# Shaping an antibody against a DUF2479 protein

The target is a DUF2479 domain-containing protein from Bacillaceae, possibly just one domain of it. The site spans helices, a connecting loop and a short stretch of strand. All structures and outcomes here are computed, and none comes from an experiment.

Target sequence: MLEIQIQSTNVRYQDNEVSSINVQFQARDPEGTINLNGYIPLKAEEYAGNESLSSLTVLVRTKLIERLQIQPTSTVEA

Starting antibody Fv: VH: QVQLVQSGAEVKKPGSSVKVSCKASGYTFIYDYINWVRQAPGQGLEWMGRVIPYDGDTDYAEKFKKRVTITADKSTSTAYMELSSLRSEDTAVYYCARGLIPNPSRVYWGQGTLVTVSS VL: EIVLTQSPDFQSVTPKEKVTITCSANSAVRFIYWYQQKPDQSPKLWVHGNKNLASGVPSRFSGSGSGTDFTLTINSLEAEDAATYYCHHRGFRTPTFGGGTKVEIK

H: and L: mark the antibody's heavy and light chains, and residues without a prefix belong to the target. Numbering runs sequentially along each chain, with no antibody numbering scheme.

At the start, the heavy chain lies mainly along the helix bearing S54, V58, L59 and R61, while the light chain meets E45, the following loop and the strand at E17 and V18. Each mutant is made from, and compared with, the baseline, meaning the best design so far.

## The strand and the helical face

Q: How does L:R30->Q compare with the baseline in predicted affinity?

A: It outperforms the baseline and replaces it. In CDR-L1, the arginine forms a salt bridge with E17 and a hydrogen bond to the V18 backbone. Glutamine gives up the salt bridge but keeps the hydrogen bond and still rests against E17, suggesting that the charge is dispensable. Elsewhere, H:I101 gains contact with L59 and H:R106 leaves T62.

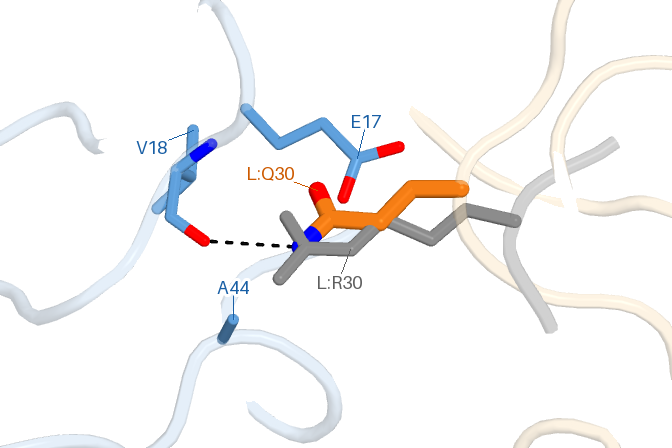
L:R30->Q near E17, V18 and A44, with the old side chain gray, the new one orange and target residues blue, as in all the close-ups. Only one of the repeated predictions is pictured each time, with dashes for its possible hydrogen bonds; only those that persist from model to model count as bonds in the text.

Q: Do H:L100->P and L:R90->Y together improve predicted affinity?

A: No, it drops sharply, and the baseline stays. In CDR-H3, H:L100 lies against V58 and L59 and hydrogen-bonds to N50 through its backbone, while L:R90 in CDR-L3 only grazes A48. The mutant cannot be placed reliably on the target, so its contacts are unknown and neither change can be singled out.

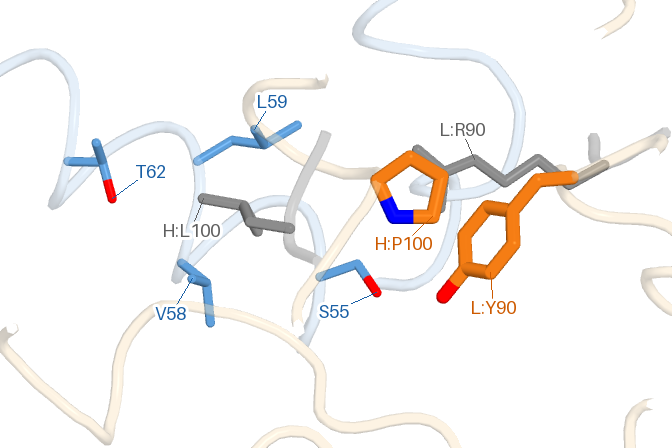
H:L100->P and L:R90->Y laid onto the baseline's pose, with S55, V58, L59 and T62.

Q: True or false: H:Y54->F strengthens predicted binding.

A: False; it is essentially unchanged, and the tyrosine stays. This CDR-H2 residue leans on R61 and hydrogen-bonds to it. Phenylalanine loses the bond but keeps the packing, so the ring appears to matter more than its hydroxyl.

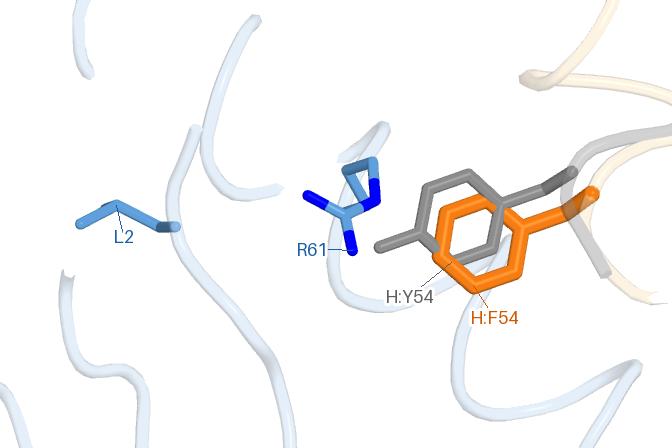
H:Y54->F beside target residues L2 and R61.

Q: Characterise the effect of L:F92->Y on modelled binding.

A: Neutral: it is about the same, and the change is not kept. The CDR-L3 phenylalanine sits against E51, whereas tyrosine only brushes G49 and E51. The added hydroxyl finds no hydrogen-bond partner on the target.

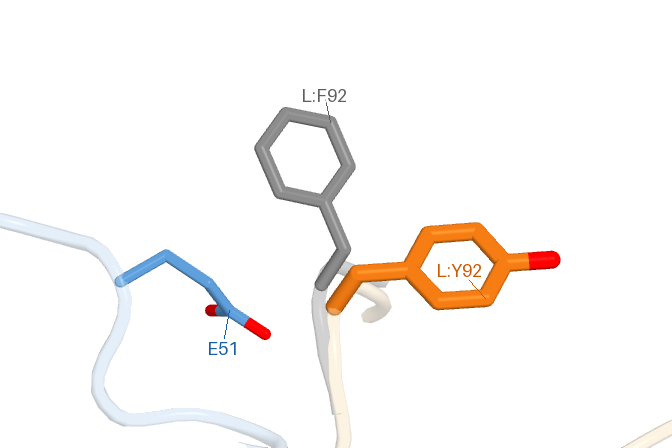
L:F92->Y beside E51.

## Around E45, S54 and L59

Q: How does the mutant with H:I101->K and L:H48->R compare with the baseline in predicted affinity?

A: It falls far short and is set aside. In the baseline, H:I101 of CDR-H3 touches L59, and the framework residue L:H48 hydrogen-bonds to E45. The mutant has no dependable pose. Lysine may be ill suited to a hydrophobic patch, or arginine too long for the space beside E45, but the effects cannot be separated.

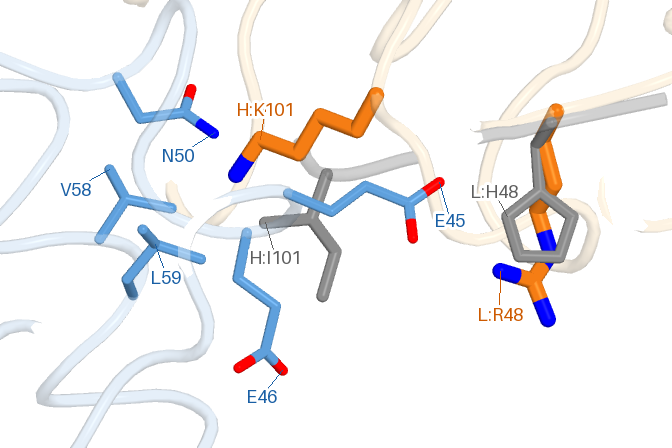
H:I101->K and L:H48->R, with E45, E46, N50, V58 and L59.

Q: Does combining H:D57->I with L:Y33->I improve predicted affinity?

A: No, it drops, and neither change is kept. The CDR-H2 aspartate rests on S54, which isoleucine hardly reaches. In CDR-L1, replacing the tyrosine removes its packing and hydrogen bond with E45, though H:L100 gains contact with N50. Both changes put a nonpolar side chain opposite a polar partner, and either could be responsible.

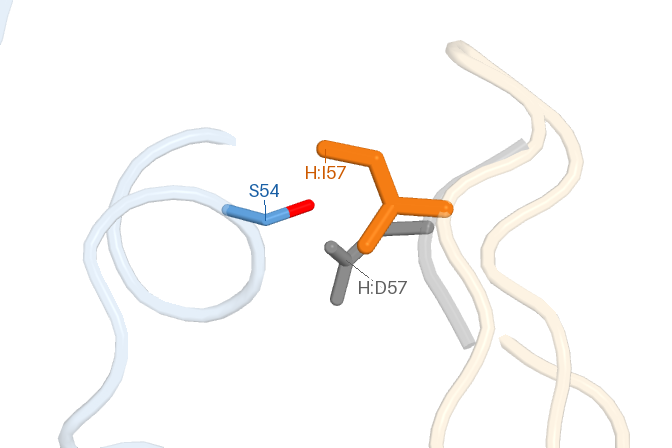
H:D57->I beside S54.

Q: True or false: H:D57->N with L:G49->S strengthens predicted binding.

A: False; it gets weaker, and the baseline holds. Asparagine keeps the contact with S54. In CDR-L2, glycine hydrogen-bonds to E45 through its backbone; serine also bonds to E45 and presses against it, while L:Y33 loses its hold there. Crowding around E45 is one possible cause, and the lost charge at H:57 is another.

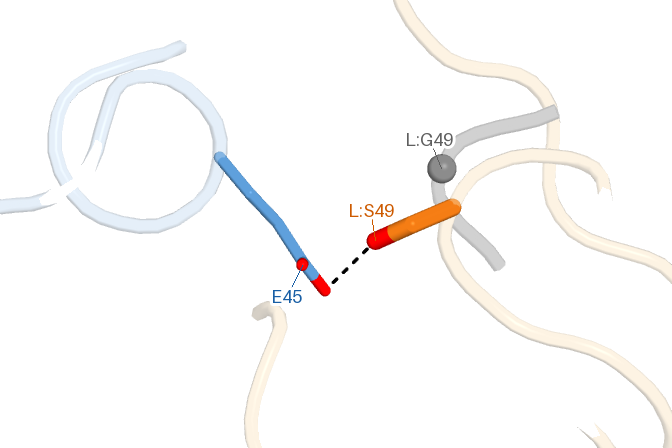
L:G49->S beside E45.

Q: Characterise the effect of H:L100->P with H:P102->S on modelled binding.

A: Strongly favourable: it improves greatly, and this mutant becomes the baseline. The new residues themselves touch little. H:P100 only skims N50, giving up leucine's contacts with V58 and L59 and its backbone bond to N50. H:S102 brushes E46, L59 and T62, where proline lay against E45.

Around them, H:I101 takes over the backbone bond to N50, H:Y33 bonds to the G49 backbone and H:Y54 reaches V58, although H:R106 loses its salt bridge with E66. Proline restricts the backbone, so moving it plausibly reshapes CDR-H3. The credit belongs to the pair, since H:L100->P fared very differently alongside L:R90->Y.

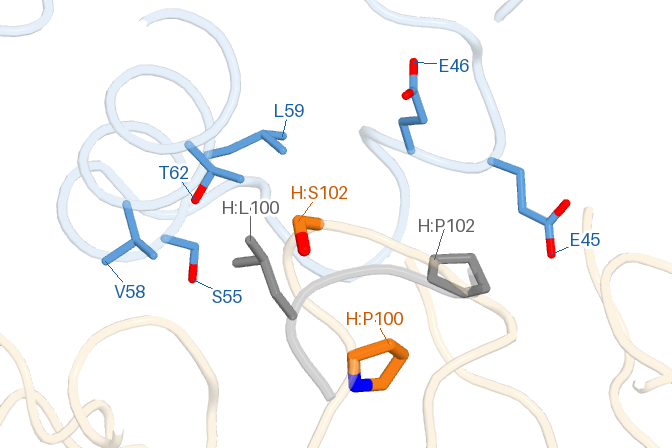
H:L100->P and H:P102->S, with E45, E46, S55, V58, L59 and T62.

## The A48 to E51 loop and its flanks

Q: How does L:R90->S with L:G91->K compare with the baseline in predicted affinity?

A: It falls far short and is discarded. The arginine's hydrogen bond to the A48 backbone gives way to a bond between the backbones of serine and G49. Glycine lies lightly against A48, G49 and E51, whereas lysine only grazes E51, forming no salt bridge. The pose shifts: H:Y33 loses its bonds to G49 and S55, and H:I52 slides from S55 to V58. Either CDR-L3 change might unseat the antibody.

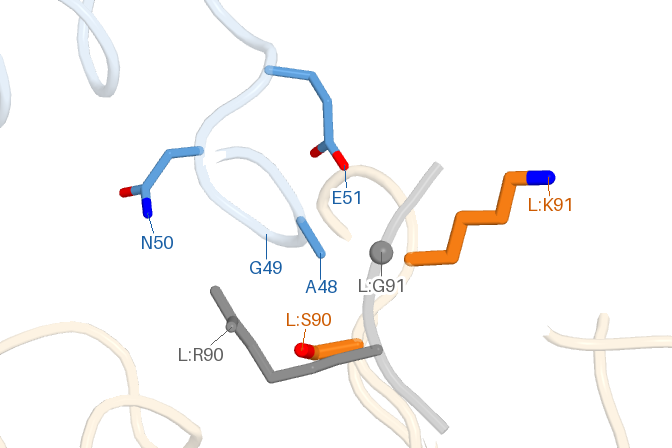
L:R90->S and L:G91->K, with A48, G49, N50 and E51.

Q: Do H:Y33->N and H:I101->Y together improve predicted affinity?

A: No, it drops, and both are left behind. The CDR-H1 tyrosine hydrogen-bonds to the G49 backbone, N50 and S55, while the shorter asparagine scarcely reaches N50. H:I101 covers V58 and L59 and bonds to N50 through its backbone, but tyrosine there makes no lasting contact. Either loss could explain the result.

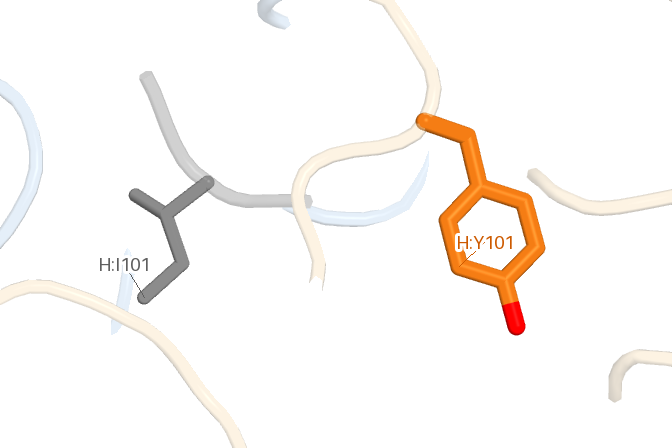
H:I101->Y with the old binder laid onto the new pose and no target residue near enough to draw.

Q: True or false: L:Q30->H strengthens predicted binding.

A: False; it gets much weaker, so glutamine stays. Glutamine nestles against E17 and V18 and bonds to the V18 backbone, whereas histidine comes away from the target. L:F92 also loses V18, though H:P104 gains E46. Arginine and glutamine both make that backbone bond, suggesting a need for a flexible donor that the stiffer ring cannot meet.

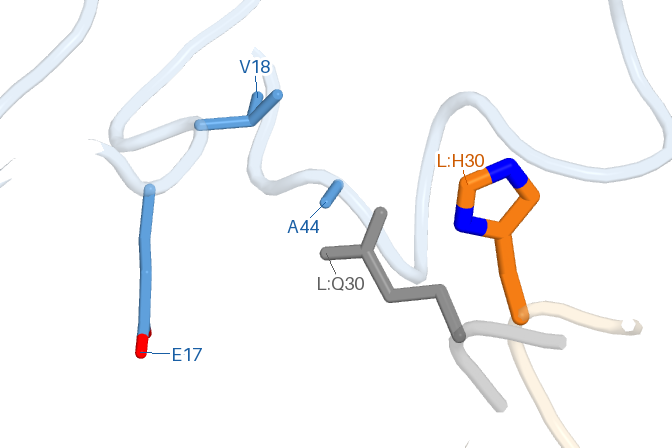
L:Q30->H near E17, V18 and A44.

Q: Characterise the effect of H:D55->N with L:G91->L on modelled binding.

A: Strongly unfavourable: it suffers badly, and the baseline stays. In CDR-H2, asparagine preserves the aspartate's hydrogen bond to S54, and H:D57 also bonds there. Leucine retains only a faint touch on E51, and neighbouring L:F92 loses V18, Y47 and A48. This second setback involving L:G91 suggests that its small size or flexibility matters, though it is never changed alone.

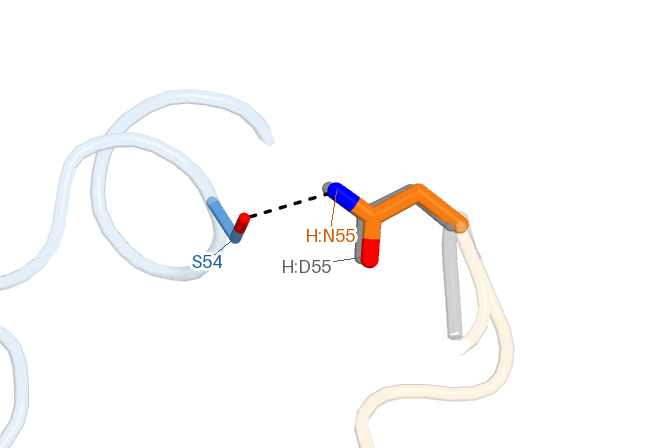
H:D55->N beside S54.

## R61 and the margins of the site

Q: How does H:Y54->R compare with the baseline in predicted affinity?

A: It falls short and is not kept. Tyrosine lies across T57, V58 and R61 and hydrogen-bonds to R61. Arginine keeps only V58 and brings its positive charge close to that of R61. Since phenylalanine was tolerated, repulsion and lost ring packing are likelier causes than the missing hydroxyl.

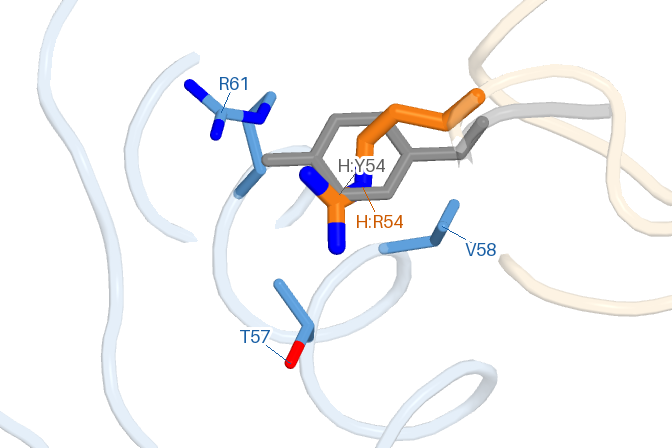
H:Y54->R with T57, V58 and R61.

Q: Do H:R106->K and L:P95->S together improve predicted affinity?

A: Yes, it improves, making this the new baseline. Neither position, in CDR-H3 and CDR-L3 respectively, holds a stable contact with the target before or after. L:F92 gains S52, while H:Y33 loses its bond to S55 and L:Y33 lets go of E45. The contacts do not explain the gain.

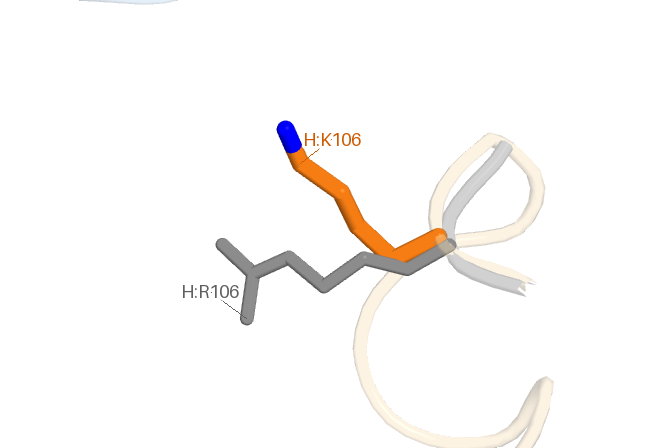
H:R106->K, with no target residue near enough to draw.

Q: True or false: L:R90->W strengthens predicted binding.

A: False; it gets weaker, and arginine stays. Arginine lies along G49 and hydrogen-bonds to N50 and the A48 backbone. Tryptophan merely brushes G49, although H:Y31 gains V58. The loop seems to suit a long, flexible donor, which fits the poor results of the paired mutants carrying tyrosine or serine here.

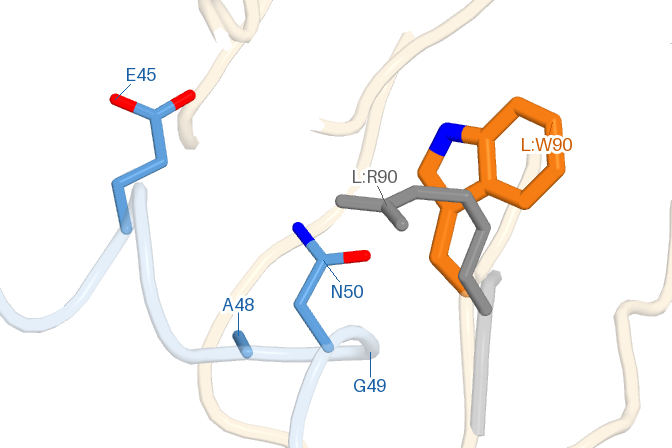
L:R90->W with E45, A48, G49 and N50.

Q: Characterise the effect of H:Y54->F with L:A54->Q on modelled binding.

A: Neutral: it is about the same, and neither change is adopted. Phenylalanine keeps V58 and R61, trades T57 for M1 and loses the hydrogen bond. L:54 in CDR-L2 stays clear of the target as either residue. H:Y31 gains V58 and L:Y33 regains E45, without a net benefit.

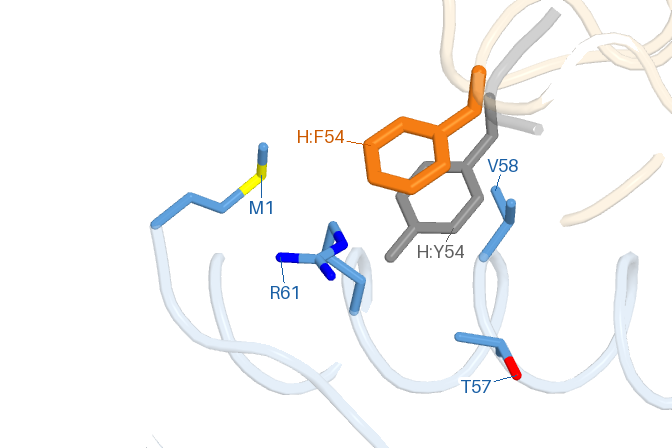
H:Y54->F with M1, T57, V58 and R61.

## The whole interface

The best design carries L:R30->Q, H:L100->P, H:P102->S, H:R106->K and L:P95->S. It is predicted to bind far better than the starting antibody, with a confidently modelled interface.

Final sequence: VH: QVQLVQSGAEVKKPGSSVKVSCKASGYTFIYDYINWVRQAPGQGLEWMGRVIPYDGDTDYAEKFKKRVTITADKSTSTAYMELSSLRSEDTAVYYCARGPISNPSKVYWGQGTLVTVSS VL: EIVLTQSPDFQSVTPKEKVTITCSANSAVQFIYWYQQKPDQSPKLWVHGNKNLASGVPSRFSGSGSGTDFTLTINSLEAEDAATYYCHHRGFRTSTFGGGTKVEIK

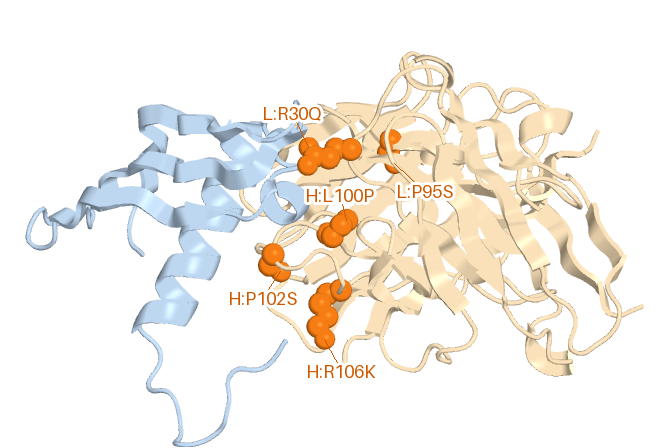
The final complex, with the target pale blue, the antibody pale orange and side chains that differ from the start as orange spheres.

On the helix, the predictions favour an aromatic ring at H:54 against V58 and R61, with the hydroxyl optional and arginine best avoided. They favour proline at H:100 together with serine at H:102, flanking a hydrophobic H:I101 on V58 and L59. H:Y31 covers R61, T62 and I65, while H:I52, H:D55 and H:D57 meet S54.

At the loop and strand, they favour hydrogen-bond donors that reach the target's backbone: H:Y33 to G49, L:R90 to A48 and L:Q30 to V18. Tryptophan at L:90 and histidine at L:30 fare poorly. Around E45, the model retains L:F31 for packing and L:H48 and L:G49 for hydrogen bonds.

Evidence from paired changes is less certain, but it favours keeping H:Y33, H:I101, H:D57, L:H48 and the glycines at L:49 and L:91. It also favours H:K106 with L:S95, for reasons the contacts leave open.